The target is Cupin 2 conserved barrel domain-containing protein, from Alphaproteobacteria.

Target sequence: MSDNETQRPRFEIFRGADAPTLEECGCMTYEGDAPNLAAMQPRFAEATQARGEYNDVPYRRPGMSLARLWFKSGFPLPLHTHDCECLYYIVAGSVRMGSETLGAGDGFYVGADVPYSYTAGPEGVEILEFRNTDSFNIKVKDKPVEAWEKTVEVMRDASSRWDGENPPVRKMPEKV

Starting nanobody binder, numbered sequentially along its chain: EVQLVESGGGLVQAGGSLRLSCVASGIIKLKYKMAWYRQPPGNERDWVATIKLLDFTYADSVKGRFTVSRDNAKNTLYLQMNSLEPEDTATYYCWDPGRKIWGQGTLVTVSS

Predicted complex (target, then binder):
């Protein structure tokens, strides 16, 4: 989009209730080739028992965007990259990144083309995603079919609990 | 300038199978979320299936019989339809919610 068509006002209010989804605004493009993942798609389709991911985009203008993501408990976000810088802030719940557990008030920064992954914690997670762009890609890092089979089983187990789960609710910080 | 072109429709006997394809033309890649819809004769367009990264969802009427998939190298979305019933007779469309474009449609007729 050109600046003449979508110039950002110097001040504006946005309402979360009016936010479109990532899909509706078309801001994220799936790129790259992951042939092993493509071969495993029927296995993921059979294994996934309920919807485990929700999102919206409360703010999207040239040079700035804010997305909100909710993952239900144990959601296995695979290793991937984006072609832009991303700043993440956990509002509620937790993620596990390797040996680290990040909870409400924690966050992380990922540079362009840097791979990352996480698993949603036992309560699930609500994450804010800040980007210095209004359009970006997602590229999944492919892995061997055997490793994808393990992810399929993680998805099967986690998704068996998702029907009836709600996203975590933000809690006030504990007093010191 | 982006067009979605479905193919693979045709006449098939009840109990048979078909695989539909949807190819995005031009230099543009398929978006993260893609969907299949169908329009039975004289009726409104009904949702059939949605594919995201690892998430697949289906209408109850097709679950267990239809499988959506994608091949990014071929820039193609697929719908594998098994155990077809006469009620599956419809024009099938792929849908790109990010660009808000429909394909031209491919007709599937299931004979009893």
């Amino acid at each position: 989009m050109s600046d003449n068509e979508t110039q950002r006002p110097r001040f504006e209010i946005f309402r979360g209730a009016d936010a479109p989804t990532l899909e509706e605004c078309g801001c994220m493009t799936y790129e790259g080739d992951a042939p092993n993942l493509a071969a495993m798609q029927p296995r993921f389709a059979e294994a996934t028992q309920a919807r485990g991911e929700y999102n919206d985009v409360p703010y999207r203008r040239p040079g700035m965007s804010l997305a909100r993501l909710w993952f239900k408990s144990g959601f296995p976000l695979p290793l991937h990259t984006h072609d832009c810088e991303c700043l993440y802030y956990i509002v509620a719940g937790s993620v596990r990144m390797g040996s680290e557990t990040l909870g409400a008030g924690d966050g992380f920064y990922v540079g362009a083309d840097v791979p990352y992954s996480y698993t949603a914690g036992p309560e699930g997670v609500e994450i804010l995603e800040f980007r210095n762009t209004d359009s970006f890609n997602i590229k999944v890092k492919d892995k061997p079919v055997e490793a994808w089979e393990k992810t399929v089983e993680v998805m099967r187990d986690a998704s068996s609990r998702w029907d009836g789960e709600n996203p975590p609710v933000r809690k006030m910080p504990e007093k010191v | 300038e982006v067009q979605l072109v479905e193919s693979g429709g045709g006449l098939v006997q009840a109990g048979g199978s078909l695989r539909l394809s949807c190819v995005a033309s031009g230099i543009i890649k398929l978006k993260y979320k893609m969907a299949w819809y169908r329009q039975p004769p004289g009726n409104e367009r009904d949702w059939v299936a949605t594919i995201k990264l690892l998430d697949f969802t289906y209408a109850d009427s097709v679950k267990g019989r239809f499988t959506v998939s994608r091949d990014n190298a071929k820039n193609t979305l697929y719908l594998q339809m098994n155990s077809l019933e006469p009620e599956d007779t419809a024009t099938y469309y792929c849908w790109d919610p990010g660009r808000k474009i429909w394909g031209q449609g491919t007709l599937v007729t299931v004979s009893s």

All structures here, and all verdicts on whether binding rises, falls or holds, are computed rather than measured.

## Mutant 1

Q: True or false: D to R at position 55 and F to W at position 56, both in CDR2, barely change predicted binding.

A: False; predicted binding improves. The starting binder has no reliable pose for comparison. Now W56 packs against the target's helical residues L37, Q41 and F44 and hydrogen-bonds to Q41, while R55 grazes T48 and R51. The broad indole plausibly suits this largely hydrophobic patch, though neither mutation is tested alone. This becomes the working design.

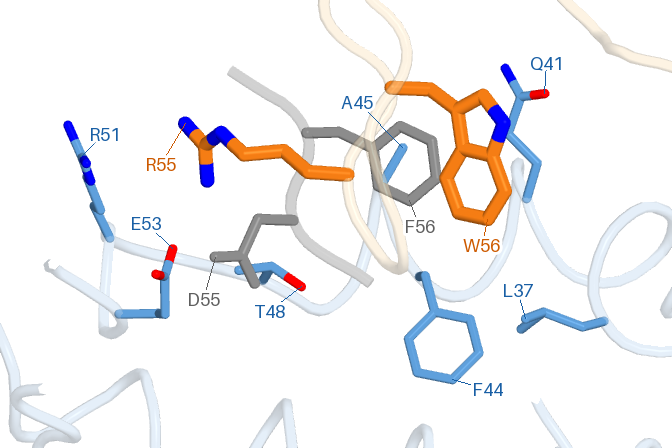
Mutations at 55 and 56 near target L37, Q41, F44 and R51, with old side chains gray, new ones orange and target residues blue. Throughout, dashed lines are the polar contacts of just the one model drawn; the text counts only contacts that most of the models share.

## Mutant 2

Q: Say we change K to S at position 31, in CDR1. Gain, loss or no real change?

A: A large predicted gain. K31 contacts target G26 and hydrogen-bonds to T29, whereas S31 only brushes M28, T29 and Y30. Binder K29 newly packs against target E31. A small, uncharged residue may let the loop settle along this target strand. S31 joins the working design.

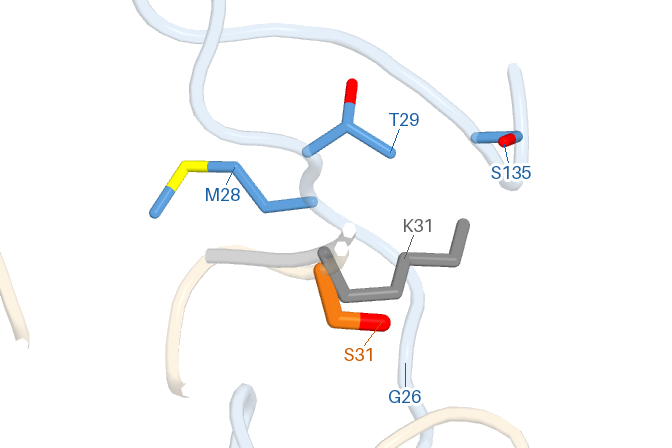
K to S at position 31, beside target G26, M28 and T29.

## Mutant 3

Q: Are L to P at position 30 and S to K at position 31, in CDR1, harmful or helpful?

A: Very harmful, by prediction. P30 skims target T29 and Y30 as leucine does, and K31 regains G26. Despite extra CDR2 packing, binder K52 loses its packing on target E23, and binder N72 its hydrogen bond to D33. The returning lysine is a likely culprit, but proline may contribute. We keep the working design.

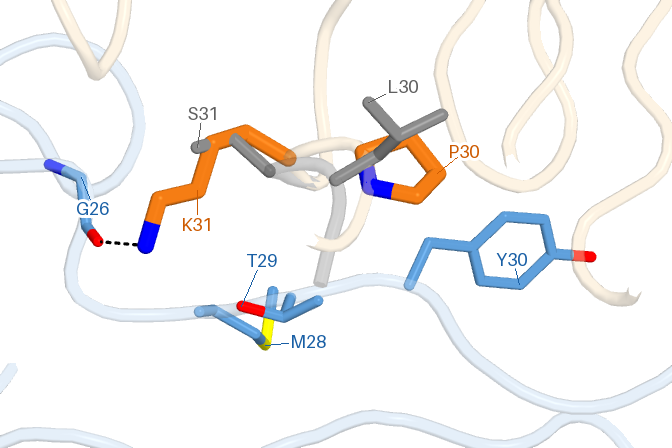
Mutations at 30 and 31, beside target G26, M28, T29 and Y30.

## Mutant 4

Q: Suppose we introduce Y to P at position 32, in CDR1. What happens to binding?

A: Predicted binding drops sharply. Y32 packs on target E23 and M28 and forms a backbone hydrogen bond with M28. Proline touches M28, T29 and Y30 but loses E23 and that bond. Having no amide hydrogen, it is probably a poor partner for a strand. Y32 stays.

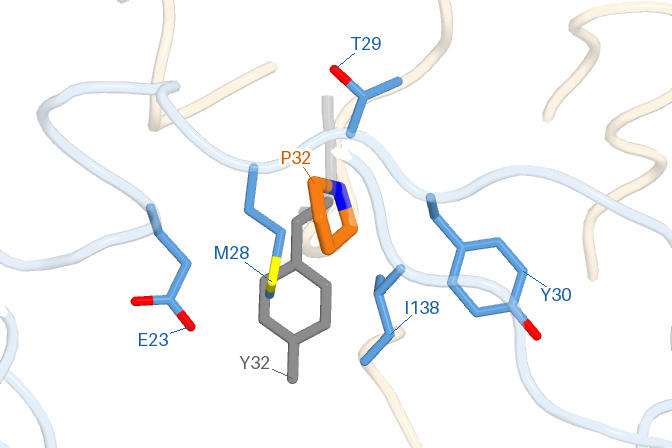
Y to P at position 32, near target E23, M28, T29 and Y30.

## Mutant 5

Q: True or false: Y to H at position 32 and W to H at position 56 have little effect.

A: False; predicted binding deteriorates greatly, and no dependable pose emerges. Smaller, more polar rings may poorly replace Y32 on target E23 and M28, and W56 on L37, Q41 and F44. We cannot divide the blame, and both mutations are dropped.

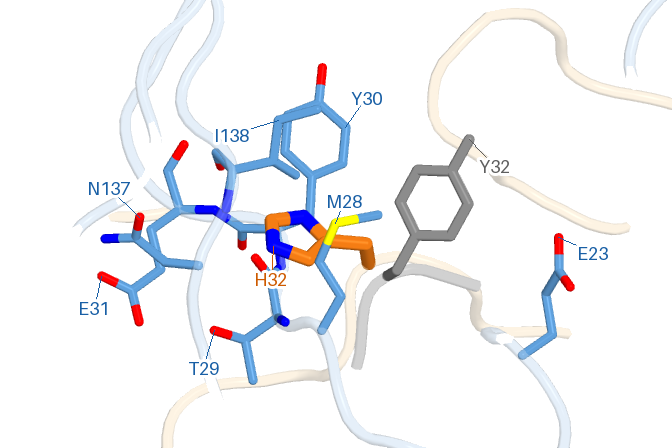
Y to H at position 32, overlaid on the earlier design's pose near target E23 and M28.

## Mutant 6

Q: Say we put R to S at position 55 and W to Q at position 56 into CDR2. Gain, loss or neither?

A: A large predicted loss. S55 makes no lasting contact. Q56 hydrogen-bonds to target Q41 and the A45 backbone but gives up tryptophan's packing on L37 and F44. Binder Y32 also loses its backbone bond, and binder K52 its salt bridge to target E23. Polar contacts seem a poor substitute for aromatic packing here. The working design stands.

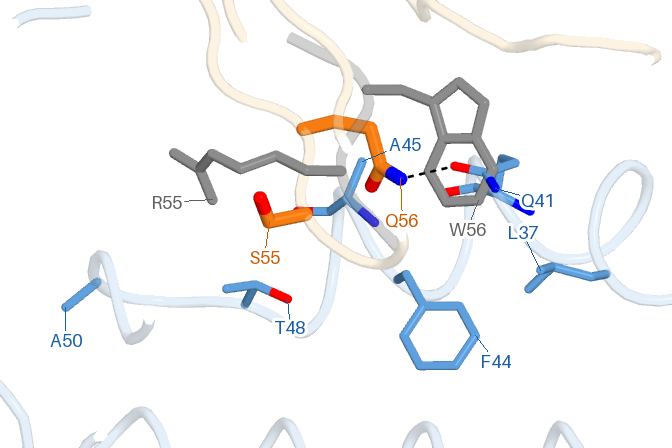
Mutations at 55 and 56, near target L37, Q41, F44 and A45.

## Mutant 7

Q: Is S to D at position 31 harmful or helpful?

A: It is predicted to be very harmful. Aspartate makes much the same light contacts as serine, adding target G26. Elsewhere some contacts appear, but binder K52, Y58 and N72 lose interactions with target E23, Q41 and D33, respectively. Since lysine also fares badly here, charge of either sign may be unwelcome. S31 remains.

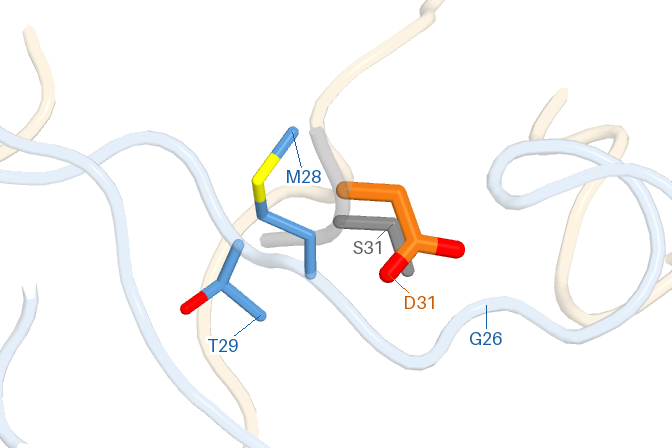
S to D at position 31, beside target G26, M28 and T29.

## Mutant 8

Q: What happens to binding if we introduce S to A at position 31 and Y to R at position 32?

A: Predicted binding falls steeply. A31 just brushes target Y30. R32 forms salt bridges with target E23 and E53 and still packs on M28, but the backbone bond disappears, as does binder K52's packing on E23. Arginine may compete with K52 for these acids, although alanine's share is unknown. Neither mutation is kept.

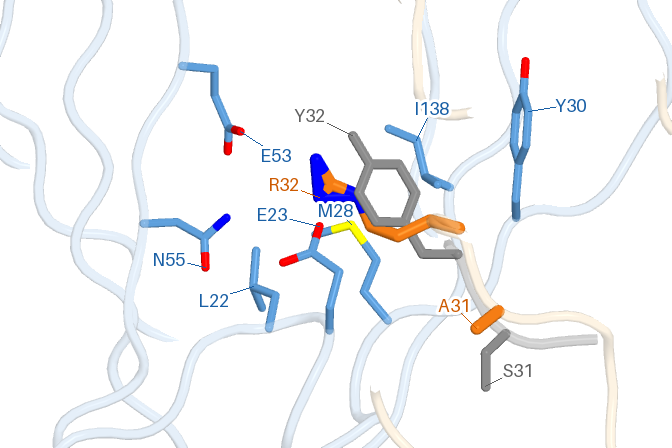
Mutations at 31 and 32, near target E23, M28, Y30 and E53.

## Mutant 9

Q: True or false: Y to S at position 32 changes binding very little.

A: False; predicted binding deteriorates, though less than with proline. Serine preserves the backbone bond and packing with target M28 but loses tyrosine's contact with E23. Together, the two single mutants suggest that both the backbone pairing and the ring matter. We retain Y32.

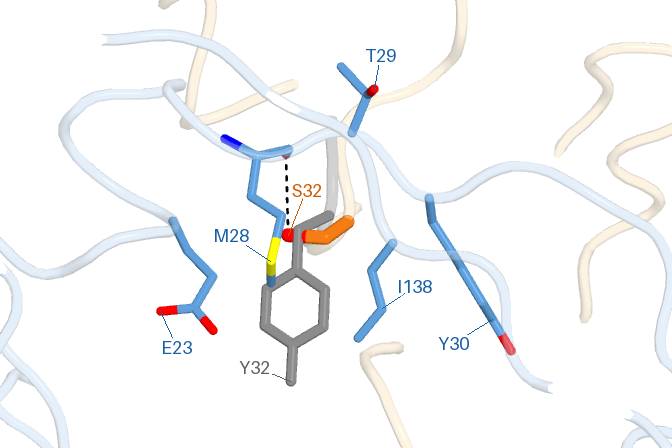
Y to S at position 32, near target E23 and M28.

## Mutant 10

Q: Say we make Y to L at position 58, in CDR2, and R to Y at position 99, in CDR3. Gain, loss or no real change?

A: A large predicted loss, with no trustworthy pose. Y58 hydrogen-bonds to target Q41, which leucine's side chain cannot do, while R99 only grazes T29. The missing bond is a plausible cause, but either mutation could be responsible. Both are discarded.

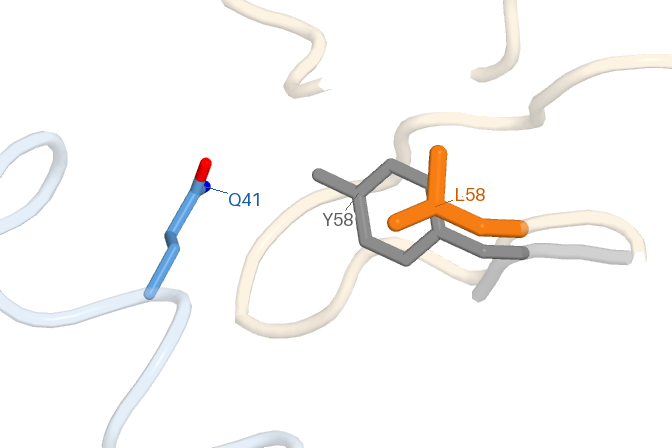
Y to L at position 58, beside target Q41.

## Mutant 11

Q: Are S to D at position 31 and G to I at position 98, in CDR3, harmful or helpful?

A: Very harmful in the model, which finds no convincing pose. G98 forms a backbone hydrogen bond with target E23, and a branched side chain might obstruct that close approach. However, D31 is already damaging alone, so isoleucine's effect is uncertain. The working design is unchanged.

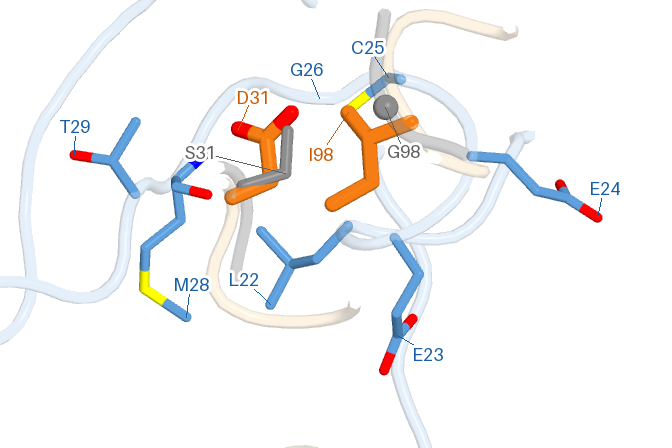
Mutations at 31 and 98, overlaid on the earlier design's pose near target E23, G26 and M28.

## Mutant 12

Q: Suppose we introduce L to R at position 30, in CDR1. How does binding respond?

A: Predicted binding decreases. Leucine lightly touches target T29 and Y30, while arginine gains a backbone bond with Y30. Packing grows in CDR2, but is lost between binder K52 and target E23 and between binder N72 and target E31. These mixed changes offer no clear explanation. L30 stays.

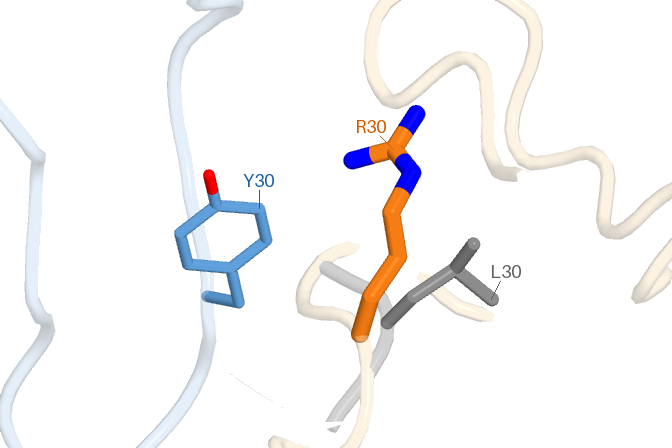
L to R at position 30, beside target Y30.

## Mutant 13

Q: True or false: S to H at position 31 and G to R at position 98 leave binding much the same.

A: False; predicted binding is far weaker. The pose shifts, putting H31 on target E23 and R98 on G26. The backbone bonds from binder positions 32 and 98 vanish, and binder R55 nears the like charge of target R51. Added bulk at either site may push the loops out of place. We keep neither mutation.

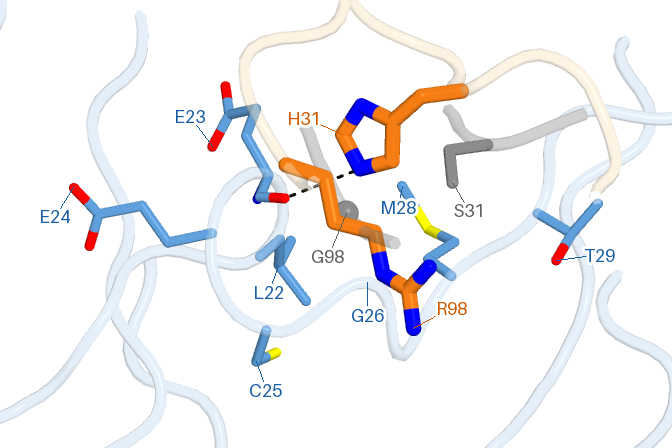
Mutations at 31 and 98, near target E23, G26 and M28.

## Mutant 14

Q: Say we change K to A at position 33, in CDR1, and L to I at position 53, in CDR2. Gain, loss or neither?

A: A predicted gain. Alanine packs on target E23 as lysine does, so this contact seems not to need a long, charged chain. Isoleucine keeps leucine's contacts with target Y30 and V140 and adds I138, perhaps fitting these hydrophobic strand residues better. Binder Y32 also gains target L22, and binder L54 gains M155. The pair, whose effects cannot be separated, enters the working design.

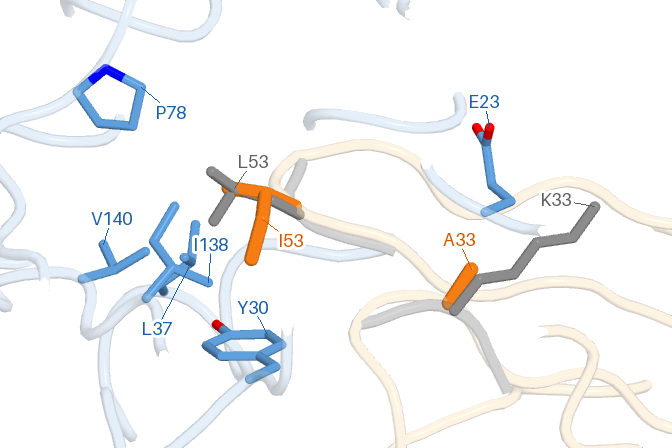
Mutations at 33 and 53, near target E23, Y30, I138 and V140.

## Mutant 15

Q: Are S to T at position 31 and L to Y at position 54, in CDR2, harmful or helpful?

A: Neither; predicted binding is about the same. Threonine, also small and uncharged, mirrors serine's light contacts. Y54 keeps leucine's packing on target L37, F44, P78 and M155, adds F75, L77 and W148, and hydrogen-bonds to the P76 backbone. The pocket seems to accept a ring, but the contacts do not explain the lack of gain. The working design stays.

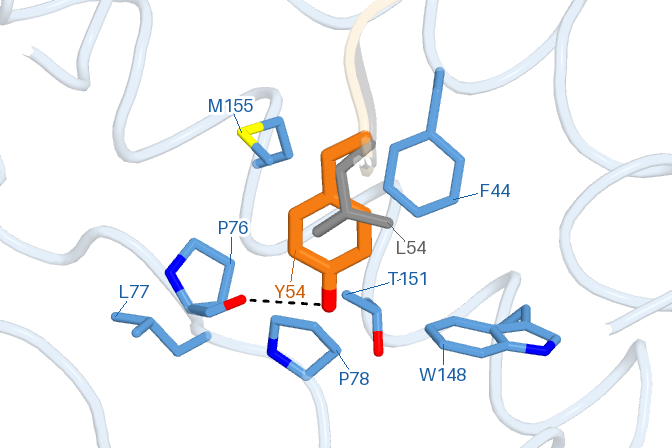
L to Y at position 54, among target F44, P76, P78, W148 and M155.

## What this target wants

The best design is mutant 14, carrying S31, A33, I53, R55 and W56. It has a confidently modelled interface and is predicted to bind far better than the start.

Final sequence: EVQLVESGGGLVQAGGSLRLSCVASGIIKLSYAMAWYRQPPGNERDWVATIKILRWTYADSVKGRFTVSRDNAKNTLYLQMNSLEPEDTATYYCWDPGRKIWGQGTLVTVSS

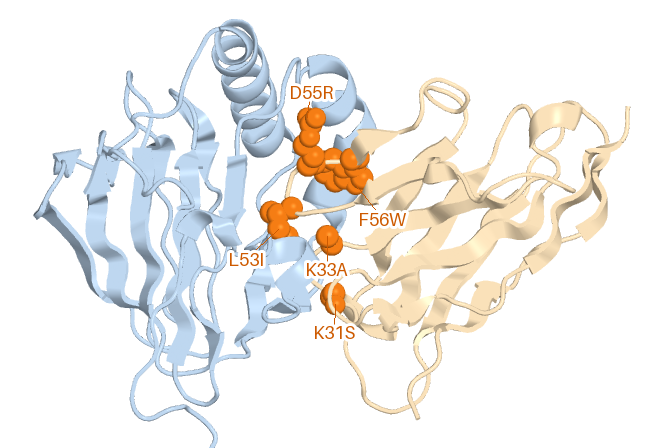
The final complex, with the target pale blue, the binder pale orange and side chains that differ from the start as orange spheres.

The predictions favor hydrophobic side chains in CDR2: I53 against target Y30, I138 and V140, leucine or perhaps tyrosine at 54 against L37, F44, P78 and M155, and W56 on L37, Q41 and F44. Binder Y58 adds a hydrogen bond to target Q41.

In CDR1, they favor a small, uncharged residue at 31, and tyrosine at 32 with its backbone paired to target M28. Target E23 is a hub, meeting binder Y32, A33, the K52 salt bridge and the G98 backbone.

They disfavor charge at 31, arginine at 30 and replacing the ring at 32. Smaller polar residues at 56, loss of Y58 and bulk at 98 also look risky, though these appear only alongside other mutations.